# Refining a minibinder against (d)CMP kinase

The target is (d)CMP kinase from Methylococcales.

Target sequence: MKHIIALSGDIGGGKSSVATALKALTSYEIIGTGTIQRAIAQKRGLTTLELNKISATDRSIDDEIDNYVIELGKTSDKLIIDSRLAWHFIPTAFKVFLSVNPLIGAERVFNAARSDEHNPSLEKTLENNAKRQALEHERFHKLYNITLRDFSNYDLVVDTSEIAPELIAQQIKDRFEQWLLS

Starting binder sequence: MKLKGEFESEEEAREFLEAAEWAIEEFRKRGRLERAELLAQAVRNYLASGDDEILFDTFYILFP

Modelled complex:
Amino acid sequence: MKHIIALSGDIGGGKSSVATALKALTSYEIIGTGTIQRAIAQKRGLTTLELNKISATDRSIDDEIDNYVIELGKTSDKLIIDSRLAWHFIPTAFKVFLSVNPLIGAERVFNAARSDEHNPSLEKTLENNAKRQALEHERFHKLYNITLRDFSNYDLVVDTSEIAPELIAQQIKDRFEQWLLS
Amino acid sequence: MKLKGEFESEEEAREFLEAAEWAIEEFRKRGRLERAELLAQAVRNYLASGDDEILFDTFYILFP
């Protein structure tokens, strides 16, 4: 069985920080959207800029991303996959959802950009996060007939609202190791 | 610019940001002003924080 951890989560839930901490604990490699994009661009002989422009009008790039994730699940080992639908396309992975209270998630996003005077207010950040999540929900339901916040999709759901990323990563690692023995 | 996420170089980040700015303008041309705003704010978040999570997530949910 391939040792793969698939991360999903709410906006502001700390997915990239948790992935980094989890890599430090496991030595697994992080595969994210950027990694997949580079691979597809290289395969097509395109720059990242060219690929992204095509993605705006051509659904075949989405299919190619999906197929790349499926193939990772068959051919690679010891991965932390931080690409949005890895849990769906690699059903044998350990599937983790990182939830967050919406206000706390918005505070994290707002505070990370606090130094930029053009940063939207906390209230606007909260509103924008909700809009992003609604668009994401509708898109993935339409394309794949899935519901991201159906927690029965996942092997582990962690509320990140009051927990540091390093402690979350430790919990994931411990539960993953237990899951592997089951 | 301090790289905190998936970009492997400042050149890669600049190329992605160029594609994001192009997409923002395309949304504006098509009257999809809410999508343009969401992507523009994701770009600003990245530039201020160096964390590309929201930028990547936003870019790939807004199309078509």

All structures and binding effects described here come from computer prediction, not from experiment.

## Design 1

R30->K + F59->Y leaves predicted affinity about the same. Binder position 30, in helix 1, has no steady target contact with either side chain. In helix 3, tyrosine rests against the target's N52 just as phenylalanine does, so the added hydroxyl seems to offer little. The starting design remains the incumbent, the best so far.

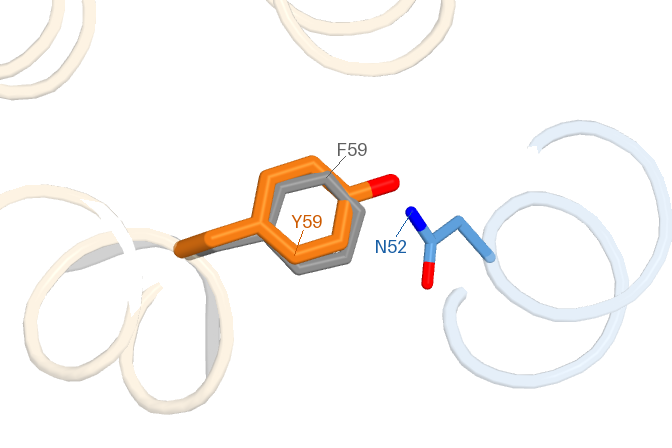
F59->Y beside target N52, with the old side chain in gray, the new one in orange and target residues in blue. Throughout, dashed lines are the polar contacts of just the one model drawn; the description keeps to bonds found in a majority of the models.

## Design 2

With E18->K + Y60->N, predicted binding is essentially unchanged. Binder position 18, in helix 1, touches the target's L49 with either charge. In helix 3, the shorter asparagine keeps tyrosine's hydrogen bond to target Q37, but loses the one to N52 and the packing against T33 and Q37. Those lost contacts appear dispensable. The incumbent stays.

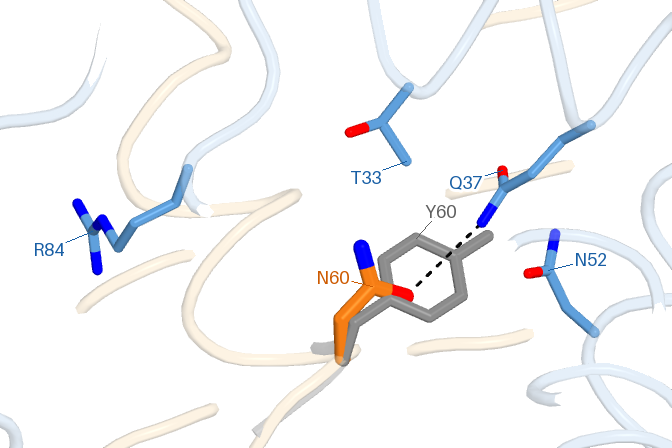
Y60->N with target T33, Q37, N52 and R84.

## Design 3

Q41->D is predicted to bind more tightly. In the binder's helix 2, glutamine touches the target's P120 and hydrogen-bonds to N128. Aspartate gives up P120, keeps the N128 bond and adds a salt bridge to target R132. Placing a negative charge beside that arginine probably explains the gain, perhaps helped by a new salt bridge between binder E53 and target K15. This design becomes the incumbent.

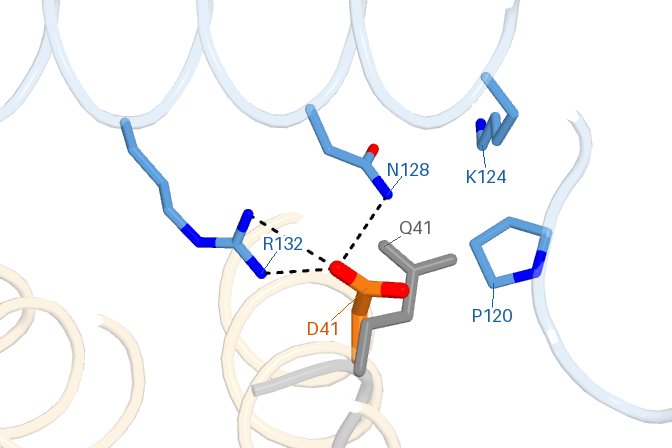
Q41->D with target P120, K124, N128 and R132.

## Design 4

Predicted affinity holds level with E37->D + F59->Y. Shortening the acid in the binder's helix 2 breaks its salt bridge to target K124, while binder Y59 adds a hydrogen bond to the backbone of target N52. The changes may cancel, or neither may matter much. Both swaps are dropped.

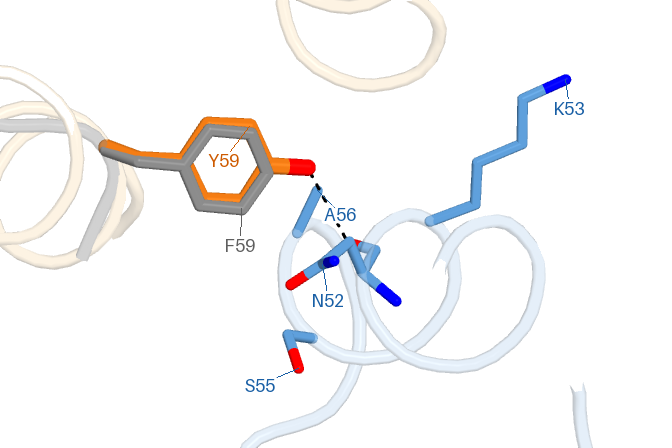
F59->Y with target N52, K53, S55 and A56.

## Design 5

F16->L + F63->E is predicted to bind more weakly. Leucine in the binder's helix 1 preserves the contact with target N52. In the binder's terminal loop, F63 lies against target A56 and bonds through its backbone to R139, whereas glutamate only grazes R139 and K142. Losing that anchor is a plausible cause, although the smaller side chain at 16 could contribute. The incumbent stands.

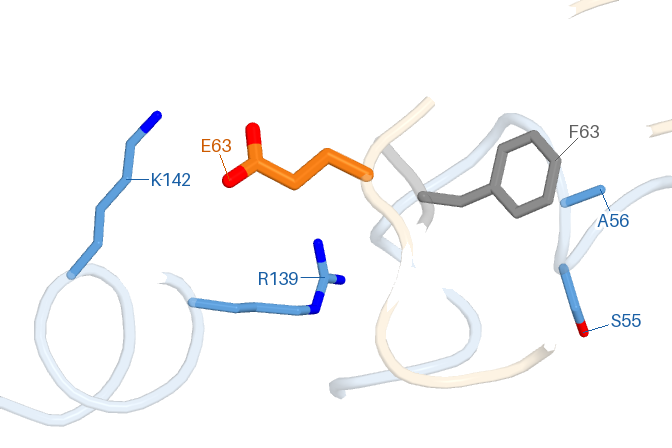
F63->E with target S55, A56, R139 and K142.

## Design 6

Predicted affinity falls with R44->M + E53->F. In the binder's helix 2, arginine's contact with target H118 gives way to a faint brush of methionine against N119. In helix 3, phenylalanine still touches target K15 but cannot replace glutamate's salt bridge to it or hydrogen bond to S16. Both swaps put nonpolar groups in polar surroundings, so either could be responsible. Neither is kept.

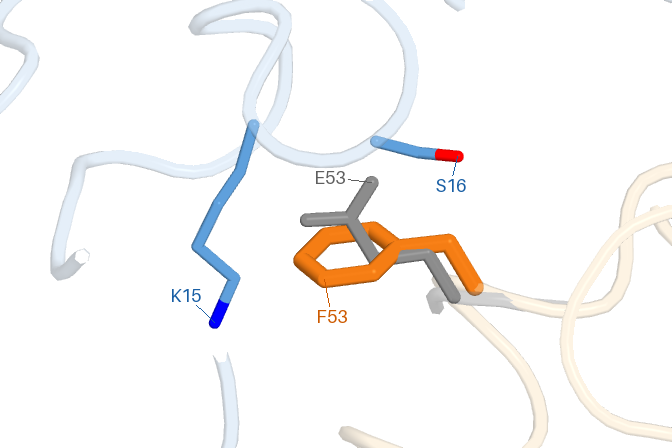
E53->F with target K15 and S16.

## Design 7

F63->T makes no real difference to predicted affinity. Threonine in the binder's loop keeps both the contact with target A56 and the backbone hydrogen bond to R139. Unlike the glutamate of design 5, it preserves the anchor, which suggests that an aromatic ring is unnecessary here. The incumbent is unchanged.

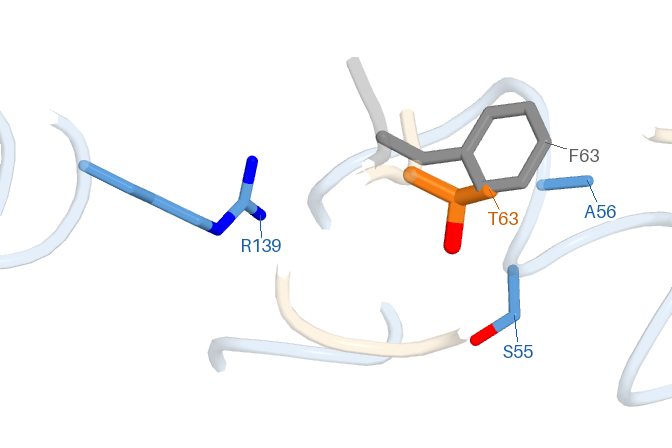
F63->T with target S55, A56 and R139.

## Design 8

E6->Q + W22->F is predicted to bind about as well as the incumbent. Glutamine at binder loop position 6 removes a like-charge pairing with target D82 and keeps the hydrogen bonds to the backbone of T33 and G34. In helix 1, phenylalanine covers target K53 and A56 as tryptophan does. Relieving the apparent repulsion brings no visible benefit in this pair, and neither swap is adopted.

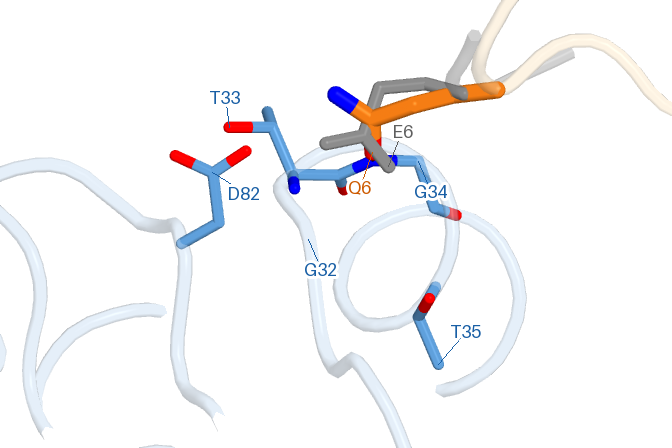
E6->Q with target G32, T33, G34, T35 and D82.

## Design 9

W22->F alone also leaves predicted binding steady. The smaller ring still meets the target's K53 and A56, so tryptophan's extra bulk seems unnecessary. The incumbent keeps its place.

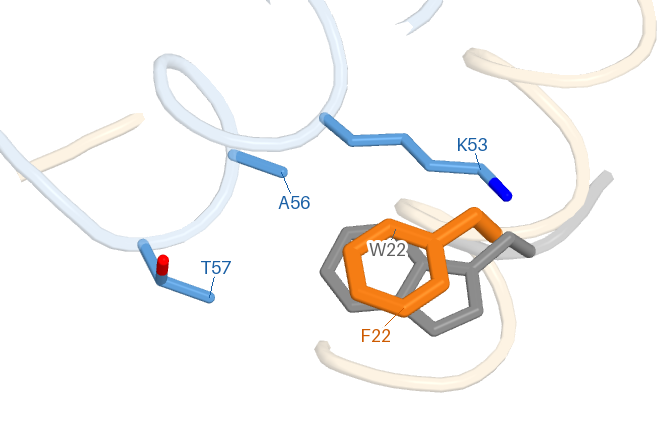
W22->F with target K53, A56 and T57.

## Design 10

Predicted affinity rises with N45->H + F63->T. In the incumbent's helix 2, N45 only skims the target's V109 and A113. Histidine sits against V109 and hydrogen-bonds to its backbone, while binder T63 keeps the loop's hold on target A56 and R139. Because F63->T alone was neutral on this same incumbent, histidine probably supplies the gain, offering both a ring surface and a hydrogen-bonding group. Both swaps enter the new incumbent.

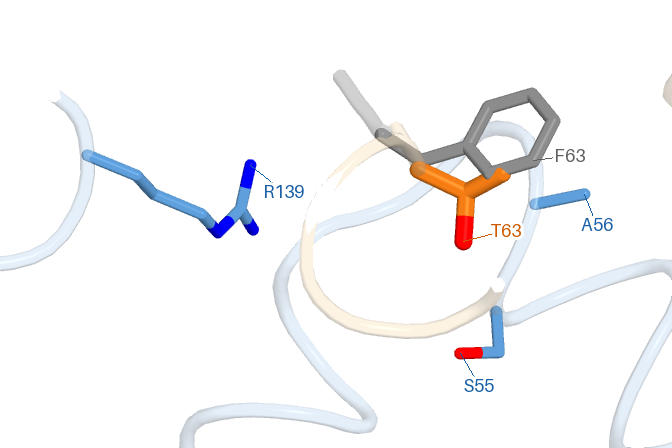
F63->T with target S55, A56 and R139.

## Design 11

E6->K + E53->D has little effect on predicted affinity. Lysine at binder position 6 trades contacts with target G32, T33 and G34 for a hydrogen bond to S16, and keeps its backbone bond to R38. Aspartate at binder position 53 loses target K15 but still bonds to S16. The K15 salt bridge therefore looks expendable, at least in this combination. The incumbent carries on.

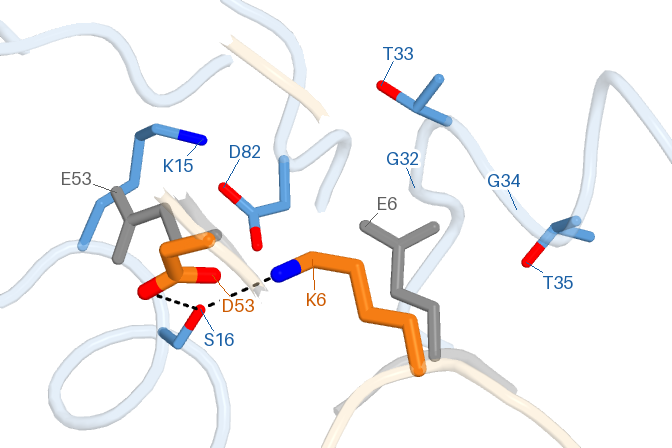
E6->K + E53->D with target K15, S16, G32, T33, G34, T35 and D82.

## Design 12

L38->K + I61->T is predicted to bind far more weakly. L38, in the binder's helix 2, nestles among target N128, K131 and R132, with a backbone hydrogen bond to R132. Lysine bonds to N128 and reaches L135, but loses R132 and brings positive charge into an already positive patch. In helix 3, threonine gives up isoleucine's contact with target L135, touching E136 and F140 and bonding through its backbone to R139. Replacing these nonpolar side chains likely causes the drop, though their shares cannot be separated. Both swaps are discarded.

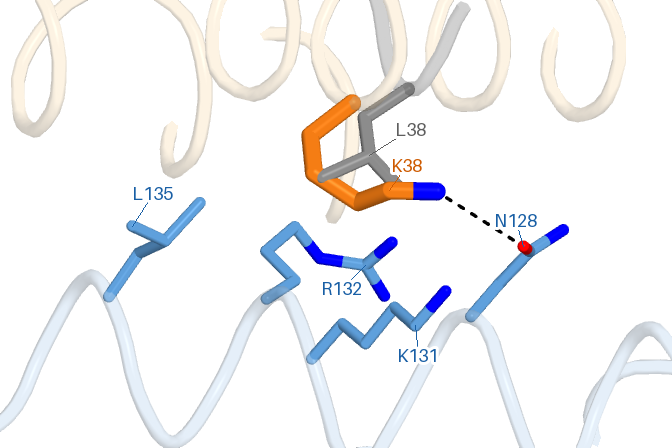
L38->K with target N128, K131, R132 and L135.

## Design 13

With E34->M + L38->F, predicted affinity falls sharply. In the binder's helix 2, E34 forms a salt bridge with target K131, whereas methionine finds no lasting partner. Phenylalanine keeps the backbone bond to target R132 and still touches K131, but its packing shifts from N128 and R132 to L135. The lost charge pair and the altered fit may both count. The incumbent is retained.

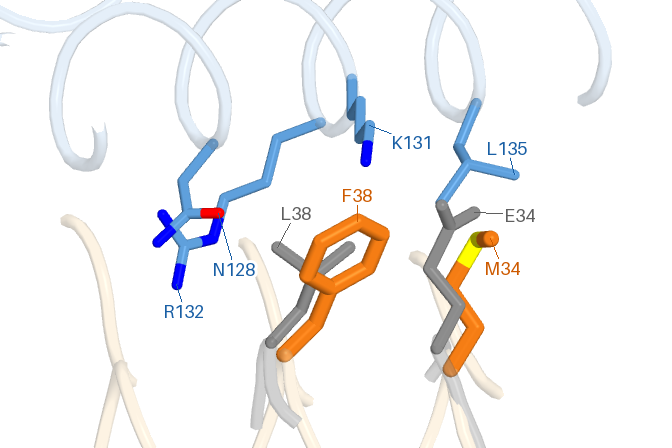
L38->F + E34->M with target N128, K131, R132 and L135.

## Design 14

L38->F on its own is predicted to bind more weakly. The ring touches target N128, K131 and L135 but no longer lies against R132, although the backbone bond survives. Binder E37 and R44 also lose their salt bridges to target K124 and D116, as if the bulkier residue unsettles helix 2. The drop is smaller than in design 13, suggesting that E34->M added its own cost there. The incumbent keeps its leucine.

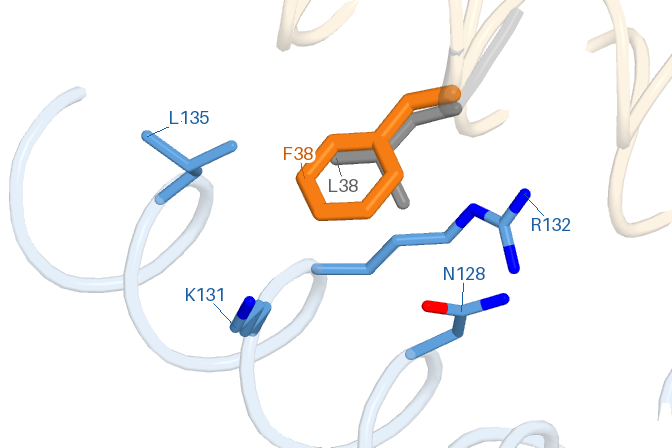
L38->F with target N128, K131, R132 and L135.

## Design 15

W22->F + I54->L is predicted to bind more tightly. Binder F22 keeps target K53 and A56 but releases T57, which binder E26 now touches. In helix 3, leucine retains isoleucine's contact with target R132 and loses V109, while binder T58 gains packing against R132. W22->F was neutral on an earlier incumbent, which hints at I54->L, but that swap is never tried alone and the contacts offer no clear explanation. Both swaps are kept.

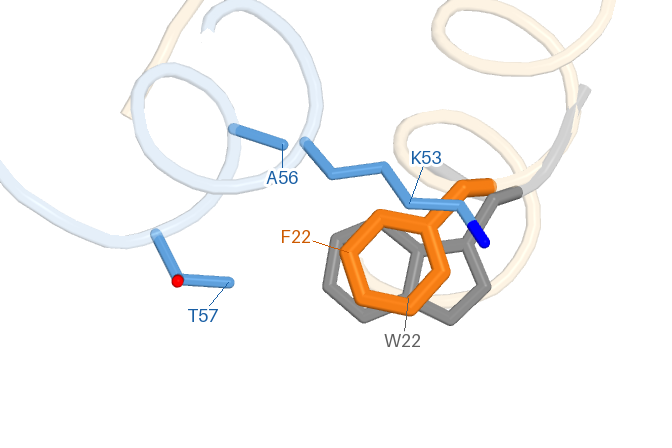
W22->F with target K53, A56 and T57.

## The resulting binder

Design 15 is the best overall, carrying W22->F + Q41->D + N45->H + I54->L + F63->T. It is predicted to bind far more tightly than the starting design, and its interface is modelled with confidence.

Final binder sequence: MKLKGEFESEEEAREFLEAAEFAIEEFRKRGRLERAELLADAVRHYLASGDDELLFDTFYILTP

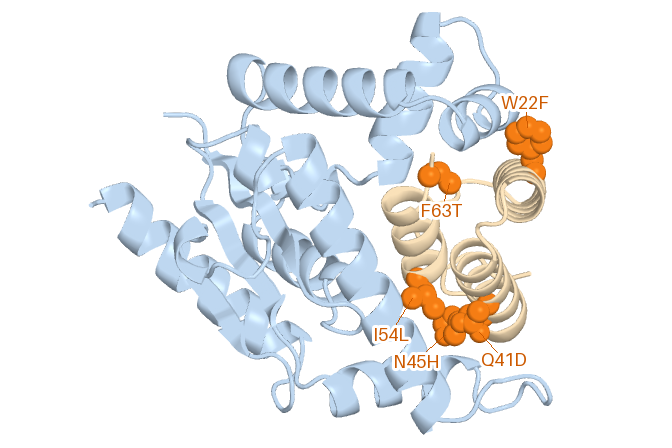
The whole final complex, with the target in pale blue, the binder in pale orange and side chains that differ from the start as orange spheres.

## What this target wants

The predictions favor a close fit between the binder's helix 2 and the target's N128, K131 and R132. That means leucine at binder position 38, aspartate at 41 to pair with R132, and probably glutamate at 34 to pair with K131. Further along, they favor histidine at 45 against target V109.

Less certainly, they favor leucine at binder position 54, a nonpolar residue at 61 beside target L135, arginine at 44 and an acid at 53 near target S16. Position 63 accepts phenylalanine or threonine, both of which keep the hold on target A56 and R139. Binder positions 6, 18, 22, 30, 37, 59 and 60 tolerate the swaps tried.

The clearest thing to avoid is a bulky ring at binder position 38. Lysine at 38, threonine at 61, methionine at 34 or 44, phenylalanine at 53, leucine at 16 and glutamate at 63 also merit caution, although each appears only in a pair of swaps that lowers predicted affinity.